# A Helical Minibinder Against Nu1

A phenylalanine near the amino terminus marked one edge of the binding site on the target, the DNA packaging protein Nu1 from Ottowia oryzae. The starting binder was an 84-residue protein with two helices joined by a loop. All structures and binding effects described here were predicted by a model and are not experimental findings.

Target sequence: MDKATQAEFASFVGISEARASQLASDGVLIAGGTLRDWTRAYCERLRGQAAGRASDNDPMLTDERARLVRAKREQAEIQLAEQRGEVIRVDAVRTQLANRLAATRDGLLQIPARVSAVLAAETSSEVVFTTLSDELCKALEGLTGSLESNTALGQGASAS

Starting binder: MSKEEKIEKLFERLQVIYAILEVLLSFFIVALDVREIVEKNPSLDPEKKKEIIEELDKQKEILKKSSKKIVKQAEKIEKKIEKI

Co-folded model of the target and the binder:
Amino acid sequence: MDKATQAEFASFVGISEARASQLASDGVLIAGGTLRDWTRAYCERLRGQAAGRASDNDPMLTDERARLVRAKREQAEIQLAEQRGEVIRVDAVRTQLANRLAATRDGLLQIPARVSAVLAAETSSEVVFTTLSDELCKALEGLTGSLESNTALGQGASAS
Amino acid sequence: MSKEEKIEKLFERLQVIYAILEVLLSFFIVALDVREIVEKNPSLDPEKKKEIIEELDKQKEILKKSSKKIVKQAEKIEKKIEKI
Repeated sequence: MDKATQAEFASFVGISEARASQLASDGVLIAGGTLRDWTRAYCERLRGQAAGRASDNDPMLTDERARLVRAKREQAEIQLAEQRGEVIRVDAVRTQLANRLAATRDGLLQIPARVSAVLAAETSSEVVFTTLSDELCKALEGLTGSLESNTALGQGASAS
Repeated sequence: MSKEEKIEKLFERLQVIYAILEVLLSFFIVALDVREIVEKNPSLDPEKKKEIIEELDKQKEILKKSSKKIVKQAEKIEKKIEKI
């Protein structure tokens, strides 16, 4: 796979070239990486920004924009707790949706490893398409699951 | 709604938007990886290989349009947070 350029990556994910340059300056887009490498690094940066967490001394948290967003969230949470004596809860519906989307992302990212050997040796284009379609459908099943109690009834020790 | 409550609501929206974008970008990664596997496959007829690659490239263009739209929505919310 060919090495990526910042202009190519910016066009690929839909961000400005200035933003891609900043990501490279922040150590997110490491020179010599492919589009695949850079897209994964960008997704990890987004997860850190959305979670507001400083996980494992992640250098992705040195981005000034990410630091500003996190700082503002932390300040707002402290001020609301002081005003109300409690922390504001995250919307449970939005949290459940985000969790389902994250599980879908993880399932999608497992597909290349799972199909690599099979597709590399395959002689039928129809089988290539059906194999890929089956894997994509499996990854998407979590988004179509019932909101009923099937997860709450997941029954790890239900015989009791 | 207080200033602090507005920031938290904007952050919650941003969390969902980033999660959607990550799913779209994961489809891009799958498309890139499958394209490379098919390109290197010695057993597929070259004409059929070309057809598969053309379809993958078509799907990537569709996803790219969606990704740009989602990134713009995320940037809009980020700017609102910066102004507060």

Each mutant was compared with the parent sequence, meaning the best design up to that point.

## The first helix and the margin of Phe12

When glutamate 8 to asparagine and isoleucine 29 to glutamine were introduced, the model predicted far looser binding. Both lay in the binder's first helix. Glu8 had formed a salt bridge with target Arg73, though close to the like-charged Glu77, and Ile29 had rested against target Arg36, Thr39, Arg40 and Leu109. The mutant could not be placed reliably. Losing either the charge pair or the nonpolar surface might have been responsible.

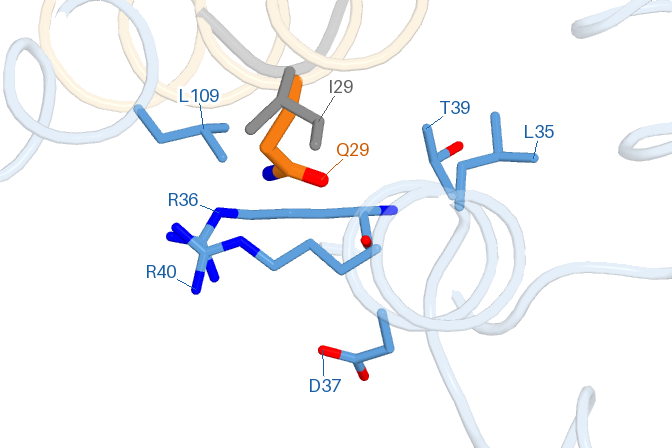
Isoleucine 29 to glutamine, laid onto the earlier pose near target Arg36, Thr39 and Arg40, with the old side chain gray, the new one orange and target residues blue. These views use one predicted model apiece and draw its polar contacts as dashes; the text follows the consensus of the predictions, so the two can differ.

For the lysine 64 to isoleucine mutant, the predicted interface bound worse. Lys64, in the second helix, had only grazed target Ser11 and Phe12, yet the mutant's position on the target became uncertain. So faint a contact did not explain the result.

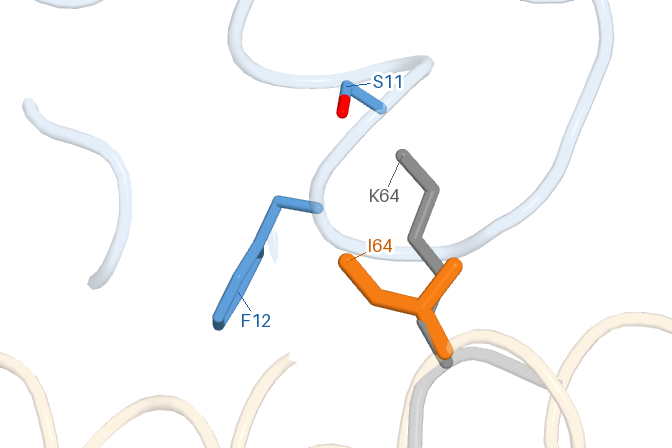
Lysine 64 to isoleucine beside target Ser11 and Phe12.

Phenylalanine 11 to glutamine was tried, and binding rose, according to the model. The first-helix ring had leaned on target Val69 and Arg73, whereas glutamine found no lasting partner, and binder Glu4 also lost its contacts. Elsewhere, binder Phe28 reached target Val13, while Lys60 and Lys64 gained hydrogen bonds to the backbones of target Phe12 and Ser11, respectively. Releasing one end of the helix may have let the binder settle around Phe12. This mutant became the parent sequence.

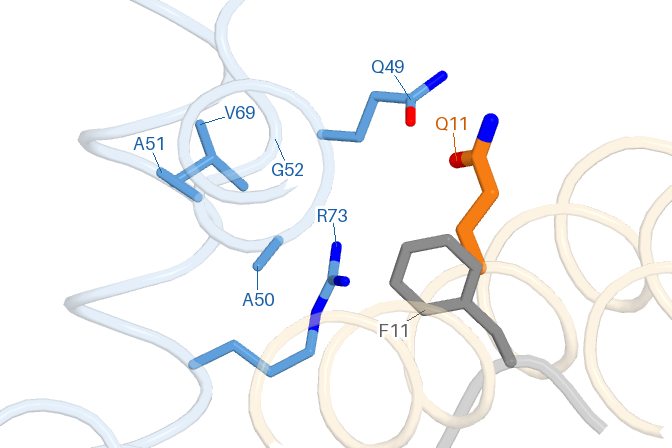
Phenylalanine 11 to glutamine, with target Ala50, Val69 and Arg73.

With phenylalanine 27 to methionine and glutamate 75 to phenylalanine, the predicted interface was far worse than that of the parent sequence. Phe27, in the first helix, had touched target Leu136, and Glu75, in the second, had paired with target Arg19. No dependable arrangement emerged. A rigid ring and a salt bridge had been given up together, so their effects could not be separated.

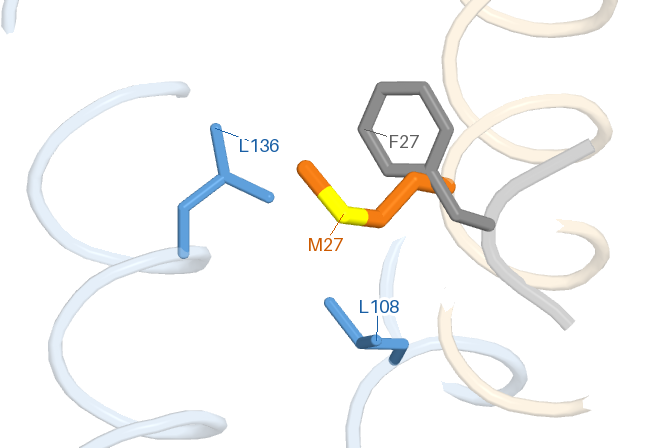
Phenylalanine 27 to methionine near target Leu108 and Leu136.

## The patch around Phe12 and Val13

When it came to lysine 60 to methionine, modelled binding got worse. The second-helix lysine had both touched target Phe12 and donated a hydrogen bond to its backbone. Methionine preserved the touch but had no amino group to donate, which probably accounted for part of the decline. Binder Glu22 also lost its hydrogen bond to the backbone of target Arg47.

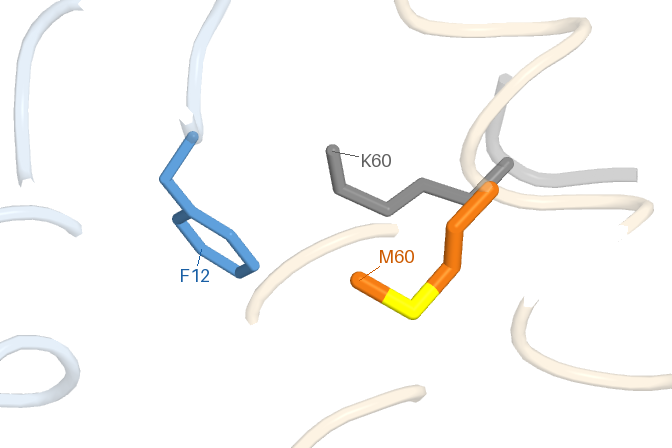
Lysine 60 to methionine beside target Phe12.

Introducing phenylalanine 28 to alanine gave looser predicted binding. From the first helix, the ring had covered target Phe12 and Val13, while alanine reached only Phe12. A methyl group was apparently too small for this hydrophobic patch, even though binder Phe27 picked up contacts with target Leu108 and Leu140.

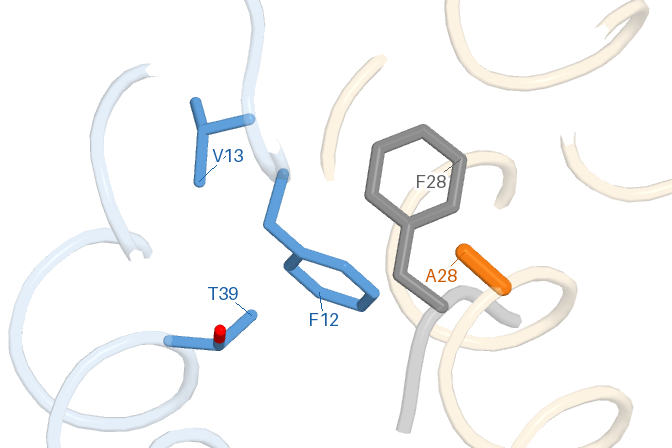
Phenylalanine 28 to alanine, with target Phe12, Val13 and Thr39.

## The arginine-rich helix and neighboring contacts

For the mutant combining tyrosine 18 to phenylalanine and aspartate 33 to arginine, the interface was predicted to bind far worse. In the first helix, Tyr18 had lain across target Leu46, Gln49 and Ala50, and Asp33 had formed a salt bridge with target Arg36. The model found no trustworthy placement. Repulsion between arginines was a plausible cause, although the lost tyrosine hydroxyl could also have mattered.

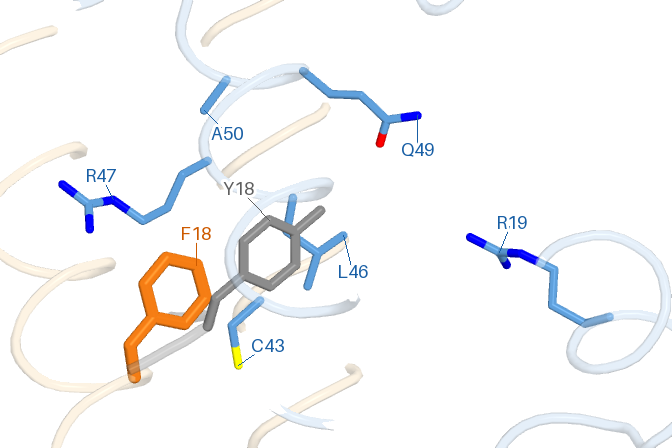
Tyrosine 18 to phenylalanine near target Leu46, Gln49 and Ala50.

Glutamate 22 to methionine was tried with lysine 64 to arginine, and computed binding dropped. Glu22, midway along the first helix, had made a salt bridge with target Arg105 and a hydrogen bond to the Arg47 backbone. Methionine nestled among the same arginines and reached target Leu101 and Ala102, but made neither polar link. Binder Arg64 touched target Phe12, giving up the Ser11 hydrogen bond and the contacts with Val13 and Gly14. Either replacement could have been costly.

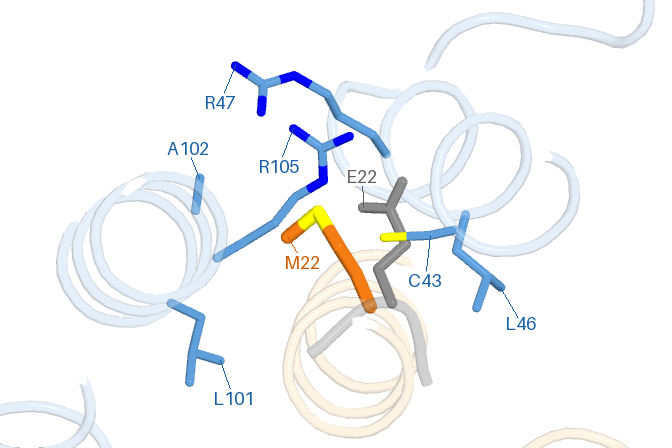
Glutamate 22 to methionine, with target Cys43, Arg47, Leu101 and Arg105.

## The charged periphery

The modelled interface for glutamate 12 to lysine with lysine 64 to methionine was far poorer than that of the parent sequence. Glu12, in the first helix, had sat against target Arg94 and near Asp91, so a lysine there might have traded one repulsion for another. Methionine at position 64 could not supply the side-chain hydrogen bond to target Ser11. The complex was too uncertain to distinguish these possibilities.

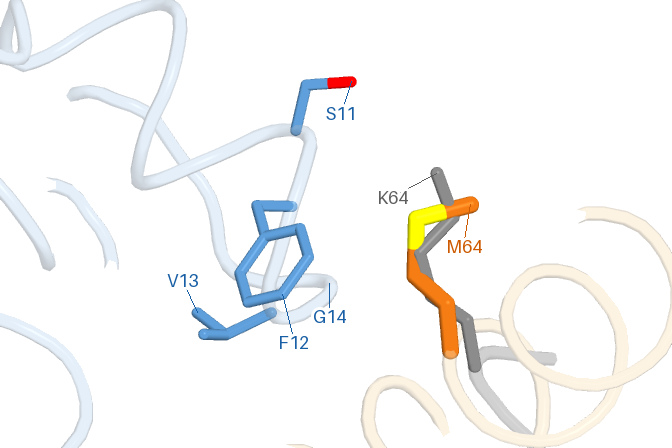
Lysine 64 to methionine, laid onto the earlier pose beside target Ser11, Phe12, Val13 and Gly14.

As for glutamate 78 to arginine, predicted binding got far worse. Glu78, late in the second helix, had formed a salt bridge with target Arg19, and the mutant had no well-defined position on the target. Because this replacement stood alone, it suggested clearly that turning attraction to Arg19 into repulsion was harmful.

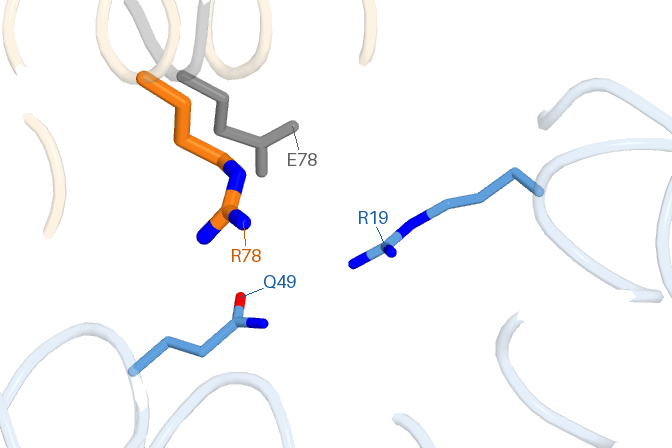
Glutamate 78 to arginine near target Arg19 and Gln49.

When lysine 60 to glutamate was introduced, the model showed looser binding. Glutamate scarcely reached target Phe12, and the backbone hydrogen bond disappeared. Like methionine, it offered no side-chain donor, so both results pointed to the value of the lysine's amino group.

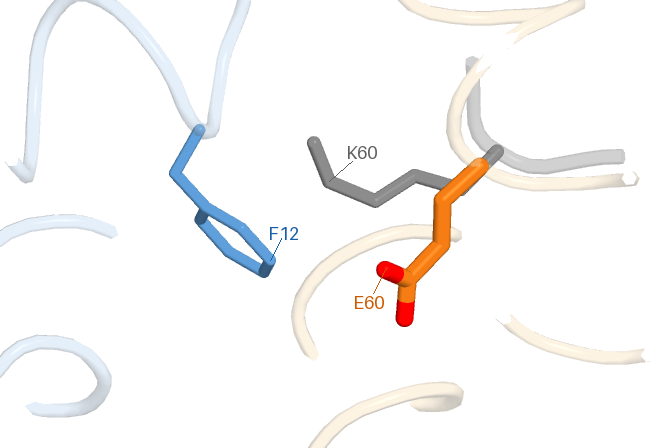
Lysine 60 to glutamate beside target Phe12.

For glutamate 12 to lysine combined with glutamate 75 to aspartate, the interface was expected to bind far worse. The charge beside target Arg94 was again reversed. Aspartate remained acidic but was a methylene shorter, perhaps too short to pair with target Arg19. No convincing complex was obtained, and neither replacement had been tested alone.

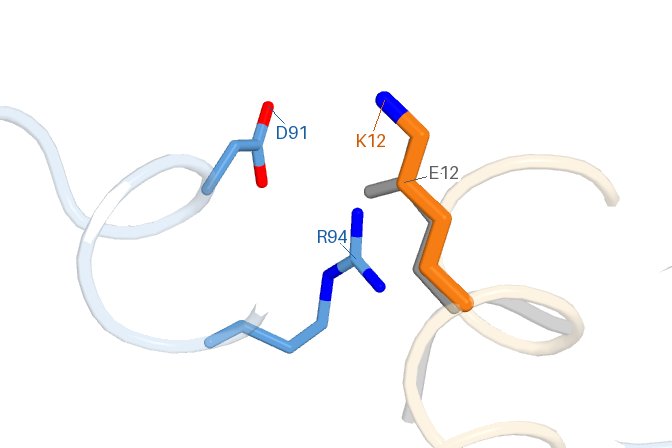
Glutamate 12 to lysine, laid onto the earlier pose near target Asp91 and Arg94.

## The surface from Ser11 to Gly14

Glutamine 15 to methionine was tried alongside lysine 64 to phenylalanine, and binding fell steeply in the model. In the first helix, methionine kept the glutamine's contact with target Ala50 and added Thr95 and Ala98. Binder Phe64 spread over the target from Ser11 to Gly14 but made no hydrogen bond. Binder Ser67 and Phe28 lost their links to target Val13, and binder Arg13 approached the like-charged target Arg94. The added nonpolar contact apparently could not offset these changes.

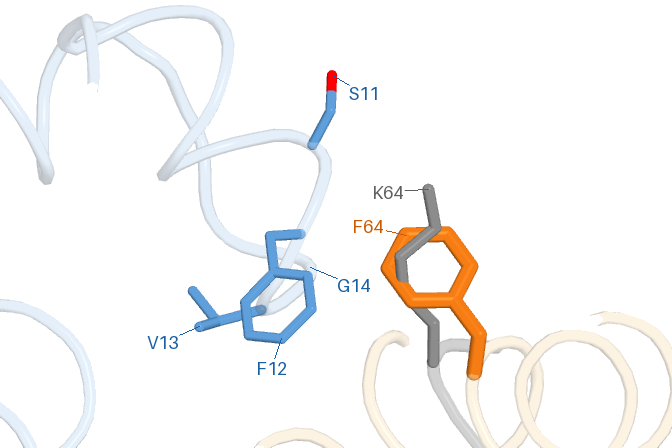
Lysine 64 to phenylalanine over target Ser11, Phe12, Val13 and Gly14.

With leucine 32 to tryptophan and lysine 64 to isoleucine, the predicted interface was worse than that of the parent sequence. Leu32, in the first helix, had fitted among target Phe12, Leu35 and Arg36, and the bulkier tryptophan lost Leu35. Binder Ile64 touched only Phe12, and both it and Lys60 lacked the earlier backbone hydrogen bonds. Since isoleucine alone had already been unfavorable in the starting design, the tryptophan's effect remained unclear.

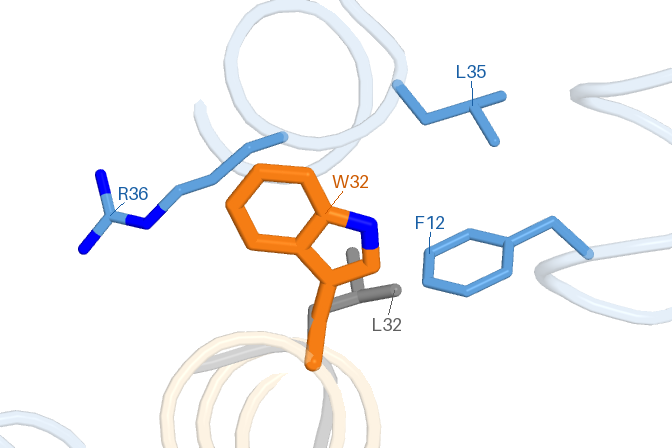
Leucine 32 to tryptophan among target Phe12, Leu35 and Arg36.

## Along the first helix and the loop

When it came to glutamate 5 to leucine with leucine 24 to isoleucine, computed binding got better. Neither first-helix position had held a persistent target contact in the parent sequence. Afterwards, Leu5 merely brushed target Ala76 and Ile24 still had no steady partner, while some contacts elsewhere disappeared. The contacts did not explain the gain. Both replacements were carried forward.

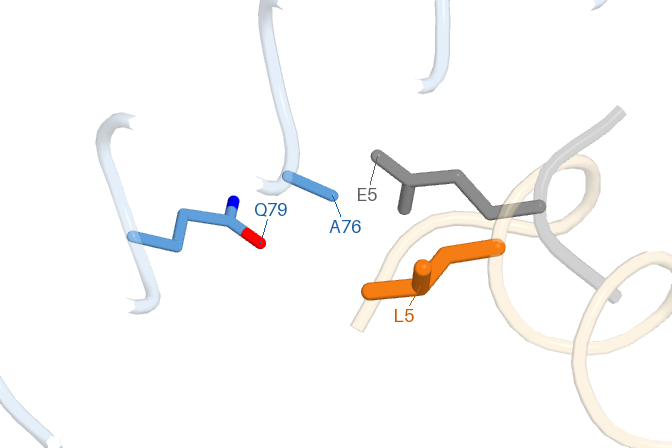
Glutamate 5 to leucine near target Ala76 and Gln79.

Introducing leucine 25 to asparagine and asparagine 41 to threonine gave tighter predicted binding. In the first helix, Leu25 had touched target Val13, Tyr42, Cys43 and Leu46, of which asparagine kept Val13 and Tyr42. In the loop, threonine gave up the hydrogen bonds that Asn41 had made to the backbones of target Leu119, Ala120 and Glu122. The binder shifted, and its Phe27 met target Leu140. The new seating may have outweighed the local losses, but neither replacement could be credited separately. Both were retained.

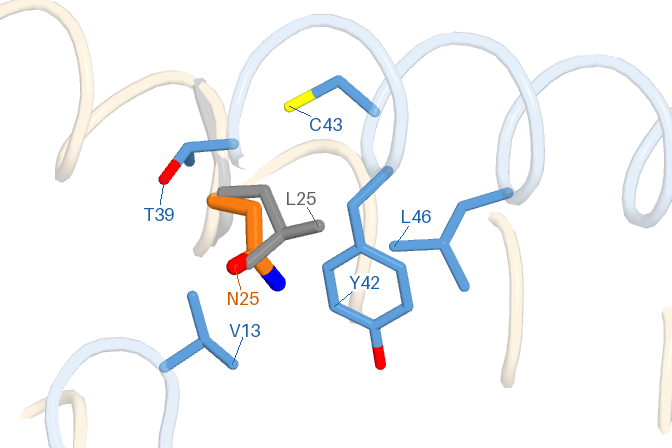
Leucine 25 to asparagine, with the old binder laid onto the new pose beside target Val13, Tyr42, Cys43 and Leu46.

## The interface as a whole

That last mutant was the best overall, predicted to bind far better than the start and with a confidently modelled interface. It carried Leu5, Gln11, Ile24, Asn25 and Thr41.

Final binder: MSKELKIEKLQERLQVIYAILEVINSFFIVALDVREIVEKTPSLDPEKKKEIIEELDKQKEILKKSSKKIVKQAEKIEKKIEKI

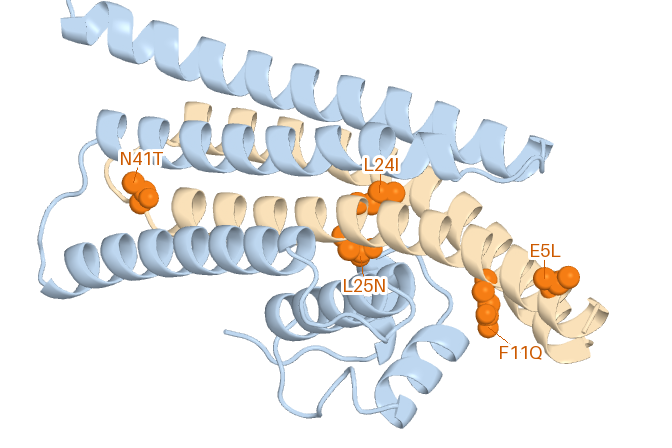
The final complex, with the target pale blue, the binder pale orange and side chains that differ from the start as orange spheres.

The predictions favored a hydrophobic center with polar anchors around it. Binder Phe28 covered target Phe12 and Val13, with Leu32 and Ile29 alongside. Tyr18 and Leu21 lay against target Leu46, and Phe27 met target Leu108, Leu140 and Leu143. Lysines at binder positions 60 and 64 supplied hydrogen bonds to the target backbone at Phe12 and Ser11. Acidic side chains answered the target's arginines: Glu22 at Arg47, Asp33 at Arg36, and Glu75 and Glu78 at Arg19.

Single replacements gave the firmest support for a large hydrophobic side chain at position 28, lysine at 60 and 64, glutamate at 78 and glutamine at 11. The other preferences rested on paired replacements or contacts alone. The predictions argued against placing positive charge opposite the arginines, shrinking the cover over Phe12 and Val13, or trading the lysines' hydrogen bonds for nonpolar bulk.